A binder for this DUF2087 domain-containing protein from Bacilli faces a mixed surface. Hydrophobic side chains sit among charged ones and exposed loop backbone, so it must cover the oily patches without stranding polar groups that need water or a partner.

Target sequence: MDKIVERFMKDDKIQTIPRKEKDKIALLQYLCREFEIGHAYSEKEVNRILKRFYNDFAILRRYLVDYQLLQRDLEGKWYELAQSHHDDETSTVE

Starting minibinder: SPMPFWDAMRRFVRRNPGLSQEFFWAVNDEFFRRQGLEAQFELSEEENFRRLEEIARDLRAAQ

All structures and binding effects here are computed predictions rather than measurements. Each mutant is made from and compared with the template, the best design so far. Swaps are always in the binder.

Problem: Binder R10, in helix 1, hydrogen-bonds to the target's A82 backbone and rests against Q83; Q40, in helix 3, hydrogen-bonds to target Q29. If only improved binders merit the budget, does R10→Q with Q40→E qualify?

Solution: It doesn't; predicted binding drops sharply. No reliable bound arrangement emerges. Glutamine may fall short of A82, and glutamate cannot donate a hydrogen bond to Q29.

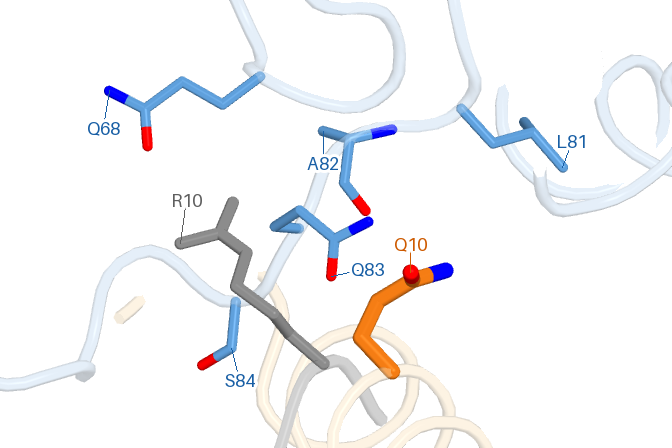
R10→Q near target A82 and Q83, with the old side chain gray, the new one orange and target residues blue. Throughout, dashed lines are the polar contacts of just the one model drawn; the description keeps to bonds found in a majority of the models.

Problem: Binder L19, in a loop, has no stable target contact. Q21, in helix 2, lies against target E36 and I37 and hydrogen-bonds to the latter's backbone. Does L19→I with Q21→N compromise binding?

Solution: No, predicted binding strengthens greatly, and this mutant becomes the template. I19 grazes target I37, while N21 keeps glutamine's contacts. New hydrogen bonds join the binder's W6 backbone to target Q83, and binder W25 to the target's F35 backbone. The shorter amide may let the binder sit closer, though neither swap is tested alone.

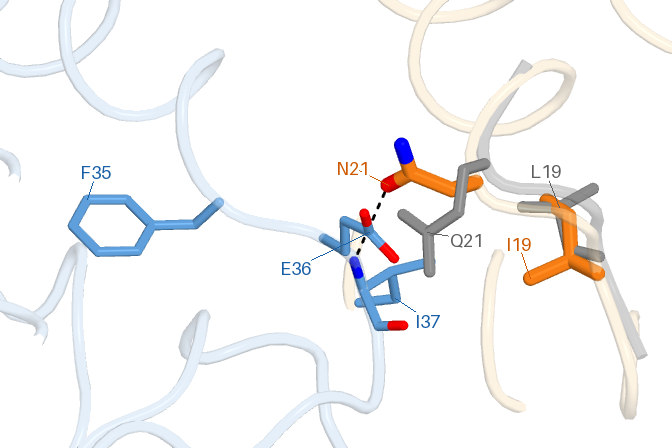
Q21→N and L19→I near target F35, E36 and I37.

Problem: Binder M9, in helix 1, rests on target Q83, and F41, in helix 3, on target K22 and I25. What verdict describes the binding consequence of M9→L with F41→M?

Solution: Decline, predicted to be steep. M41 keeps the same partners, but L9 only brushes target Q29 and Q83. Binder M3 gains contact with target Y67, while W6 loses its hydrogen bonds to target L69 and Q83, and binder V13 leaves Q83. Helix 1 probably seats less well.

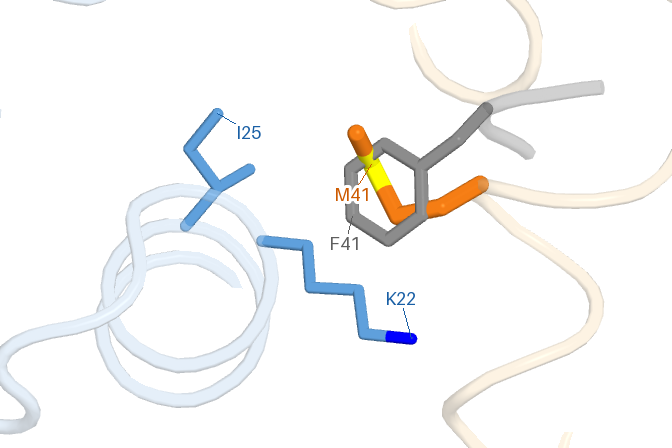
F41→M beside target K22 and I25.

Problem: Binder S1, at the chain's tip, has no lasting target contact, and N28, in helix 2, just grazes target R33. How does S1→Q with N28→R look for binding?

Solution: Poor; modelled binding deteriorates badly, with no dependable placement. Repulsion between the new arginine and target R33 is a plausible cause.

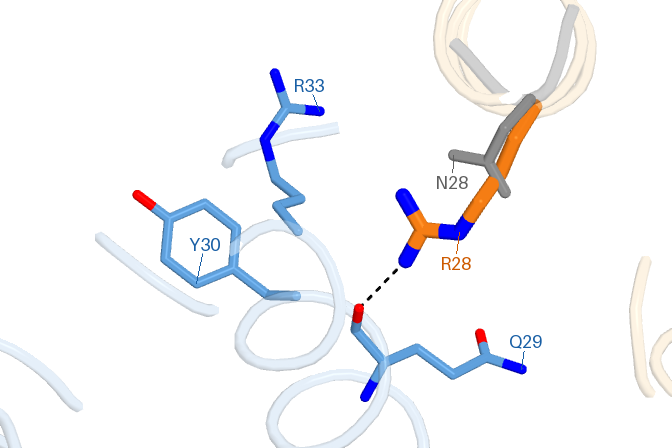
N28→R near target Q29, Y30 and R33.

Problem: Binder D29, in helix 2, forms a salt bridge with target R33; L37, in helix 3, touches target M1 and I4. Does D29→V with L37→I qualify for a budget reserved for improvements?

Solution: It qualifies; predicted binding rises greatly, and both swaps join the template. V29 lies against target R33, probably along its hydrocarbon stem, and binder I37 adds target A26 to its partners. Binder V13 shifts from target Q83 to target I37, while R14 gains a hydrogen bond to target H85 and a salt bridge with D87. Better packing and these new bonds may outweigh the lost charge pair, but credit cannot be divided between the swaps.

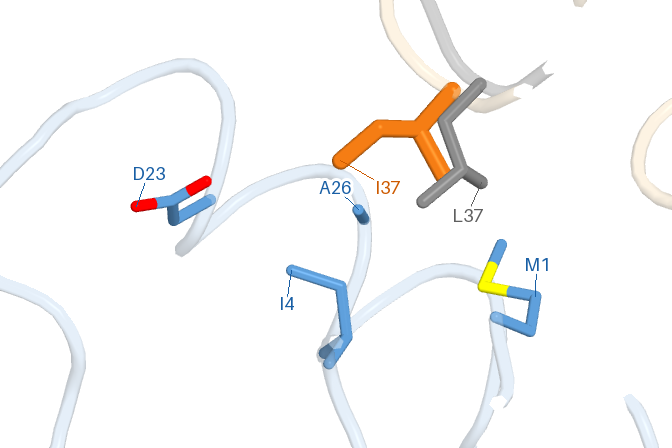
L37→I among target M1, I4, D23 and A26.

Problem: Binder N21 touches target E36 and hydrogen-bonds to the target's I37 backbone; F41 covers target K22 and I25. Is binding compromised by N21→Q with F41→Y?

Solution: Yes, severely, in the prediction. The complex becomes uncertain. The longer amide may undo a close fit, or tyrosine's hydroxyl may suit the hydrophobic patch poorly.

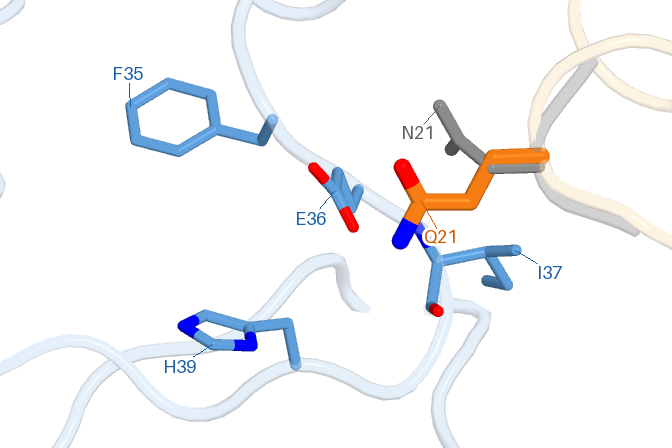
N21→Q, overlaid on the template's pose, near target F35, E36 and I37.

Problem: Binder R10 engages target A82 and Q83, and Q40 hydrogen-bonds to target Q29. What follows for binding from R10→Q with Q40→I?

Solution: Decline, and the computed loss is large. No clear binding mode remains. Isoleucine's side chain cannot hydrogen-bond, but R10→Q, shared with the first mutant, could explain both results.

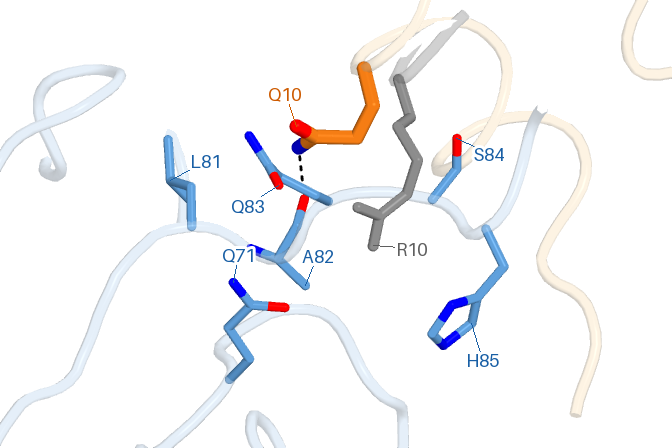
R10→Q near target A82, Q83 and H85.

Problem: Binder N21 holds the target loop at E36 and I37. W25, also in helix 2, nestles against target C32, R33 and L81 and hydrogen-bonds to the F35 backbone. How does N21→H with W25→Y look?

Solution: Poor; expected binding is far weaker, and the binder's position is unresolved. Both new rings can hydrogen-bond, but perhaps not where the target backbone needs them.

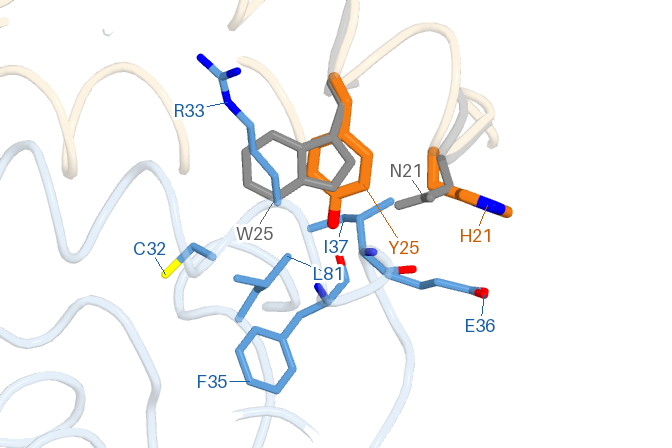
W25→Y and N21→H, overlaid on the template's pose, near target C32, R33, F35 and I37.

Problem: Binder R10 and N21 hydrogen-bond to the target backbone at A82 and I37, respectively. With funds only for better binders, does R10→L with N21→S make the cut?

Solution: It doesn't; predicted binding falls steeply, leaving no trustworthy contacts. Leucine lacks a side-chain donor and serine may be too short, so both anchors could be lost.

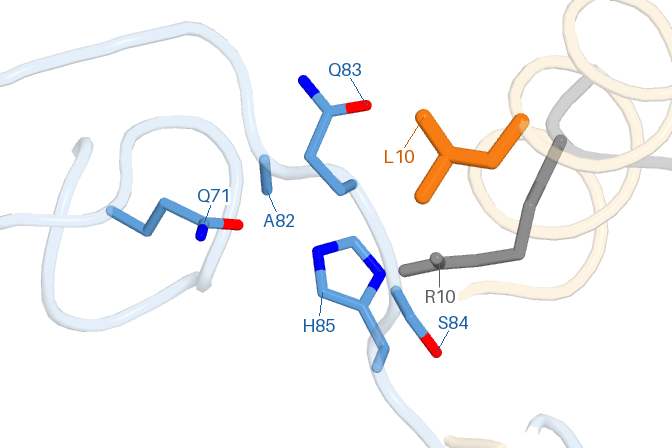
R10→L beside target A82, Q83 and S84.

Problem: Binder V13, in helix 1, and F24, in helix 2, both touch target I37; F24 also meets target Q83. Does V13→F with F24→Y compromise binding?

Solution: Yes, modelled binding suffers heavily. No convincing complex forms. Enlarging two side chains around the same target residue probably crowds it.

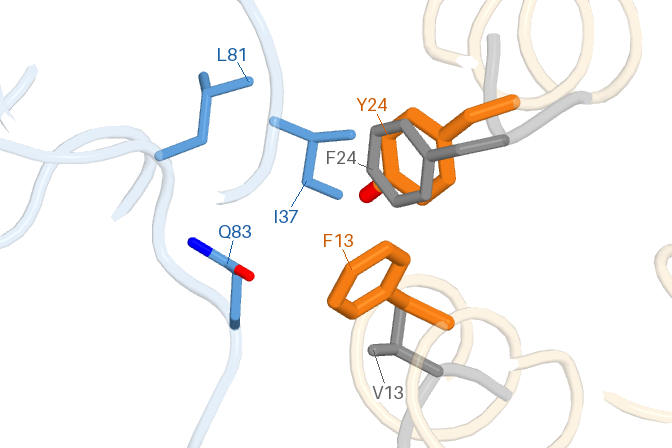
V13→F and F24→Y near target I37, L81 and Q83.

Problem: Binder R14, in helix 1, bonds with target H85 and D87, while F24 sits against target I37 and Q83. Which word sums up the effect of R14→N with F24→W?

Solution: Decline, a large one by prediction, with the placement in doubt. Asparagine cannot form the salt bridge, and tryptophan may not fit phenylalanine's space.

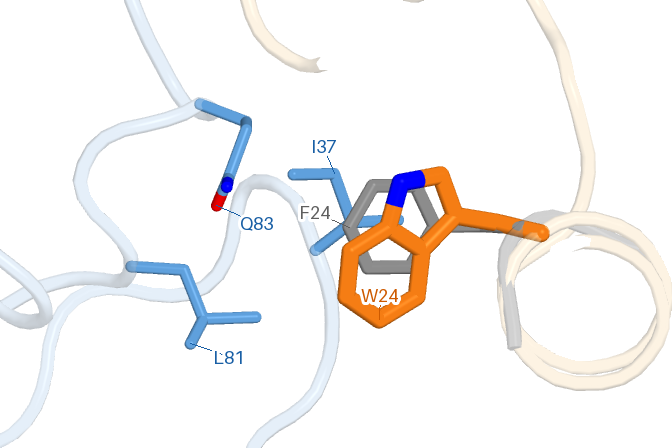
F24→W, overlaid on the template's pose, near target I37, L81 and Q83.

Problem: Binder Q40 hydrogen-bonds to target Q29, and neighbouring F41 leans on target K22 and I25. How does Q40→F with F41→Y look for binding?

Solution: Poor; computed binding worsens greatly, and no settled arrangement appears. The pair removes a hydrogen-bonding group and adds a hydroxyl at a largely nonpolar contact; either could be costly.

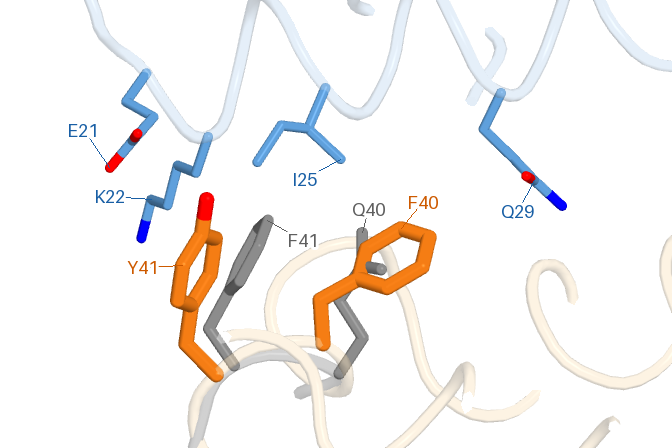
F41→Y and Q40→F near target K22, I25 and Q29.

Problem: Binder R14 pairs with target H85 and D87, and F41 contacts target K22 and I25. If only gains get funded, does R14→H with F41→D qualify?

Solution: No; predicted binding goes far down, without a reliable structure. Histidine is shorter and mostly neutral. Aspartate might attract K22, but probably cannot replace the ring's packing.

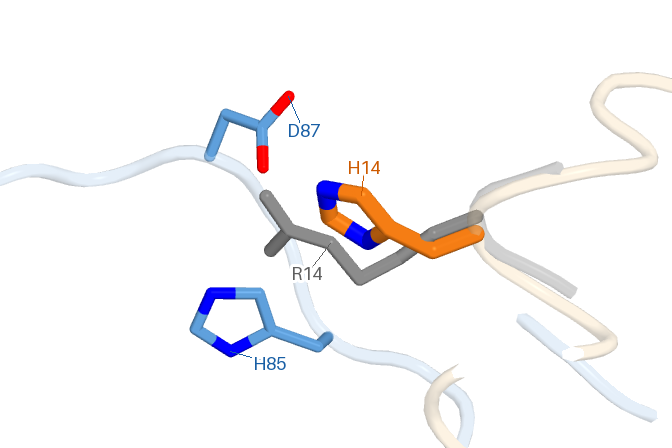
R14→H, overlaid on the template's pose, beside target H85 and D87.

Problem: Binder F24 meets target I37 and Q83, and the binder's own I37 touches target M1, I4 and A26. Does F24→L with I37→V compromise binding?

Solution: Yes, predicted binding is much weaker, and the docking is uncertain. Both residues stay hydrophobic but shrink, which suggests that shape matters as well as oiliness.

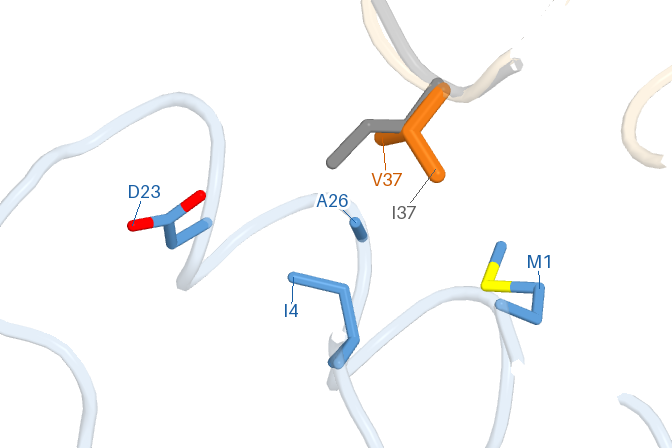
I37→V, overlaid on the template's pose, near target M1, I4 and A26.

Problem: Binder F5, in helix 1, skims target Q29, while F41 rests on target K22 and I25. What verdict captures the effect of F5→M with F41→Q?

Solution: Decline, modelled as severe. No well-defined complex results. Polar glutamine likely covers I25 poorly, though losing F5 could also contribute.

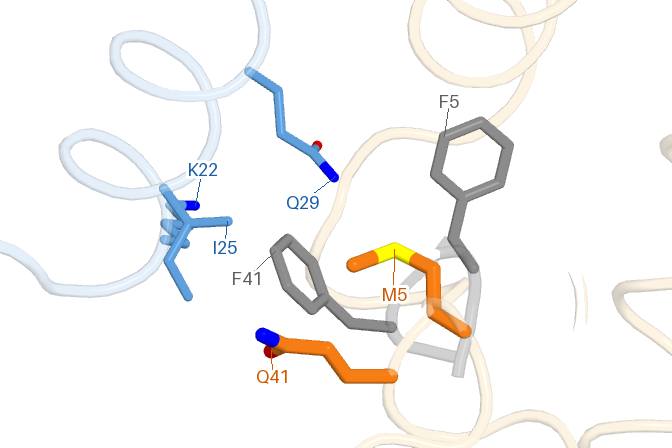
F41→Q and F5→M near target K22, I25 and Q29.

Problem: Binder F5 lightly contacts target Q29, and binder I37 sits among target M1, I4 and A26. How does F5→A with I37→K look?

Solution: Poor; predicted binding deteriorates sharply, and the binder finds no definite seat. Lysine would bring charge into a hydrophobic patch, and alanine may weaken the binder's own packing.

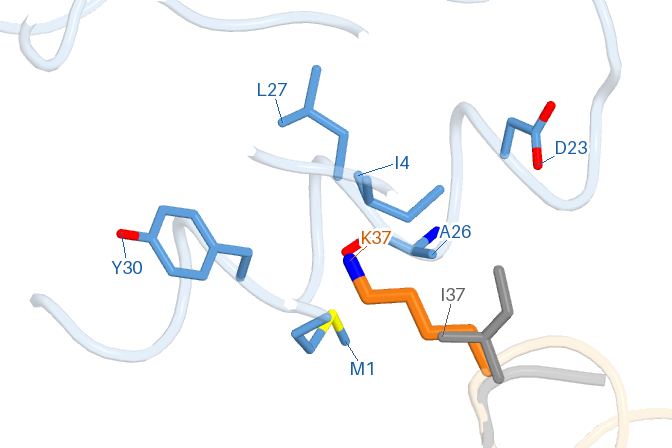
I37→K, overlaid on the template's pose, near target M1, I4, D23 and A26.

The best design carries L19→I, Q21→N, D29→V and L37→I. It is predicted to bind far better than the start, through a confidently modelled interface.

Final sequence: SPMPFWDAMRRFVRRNPGISNEFFWAVNVEFFRRQGIEAQFELSEEENFRRLEEIARDLRAAQ

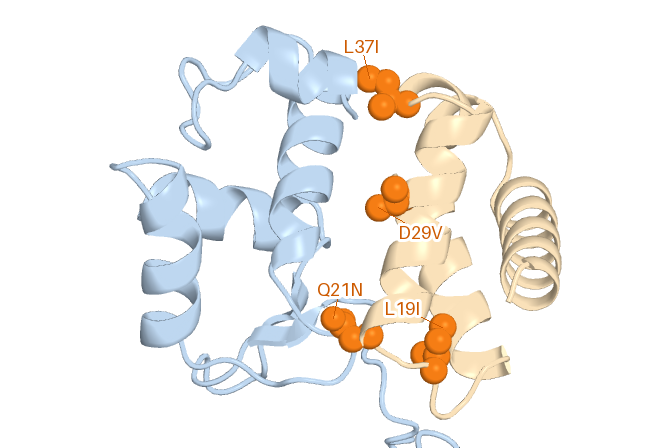
The final complex, with the target pale blue, the binder pale orange and side chains that differ from the start as orange spheres.

The predictions favor closely fitted hydrophobic side chains alongside hydrogen bonds to the target's loops. In helix 1, that means W6 and M9 against target Q83, with long, positive R10 and R14 reaching the target's A82 backbone and D87. In helix 2, they favor a short amide at 21 and tryptophan at 25 for the target's I37 and F35 backbone, phenylalanine at 24, and valine at 29, where a salt bridge appears dispensable. In helix 3, they favor isoleucine at 37 for target M1, I4 and A26, glutamine at 40 for target Q29, and phenylalanine at 41 for target K22 and I25.

Because every mutant carries two swaps, these preferences are inferences. They argue against shortening the arginines at 10 and 14, resizing the aromatic contacts, putting polar groups on the hydrophobic patches, or adding positive charge beside target R33.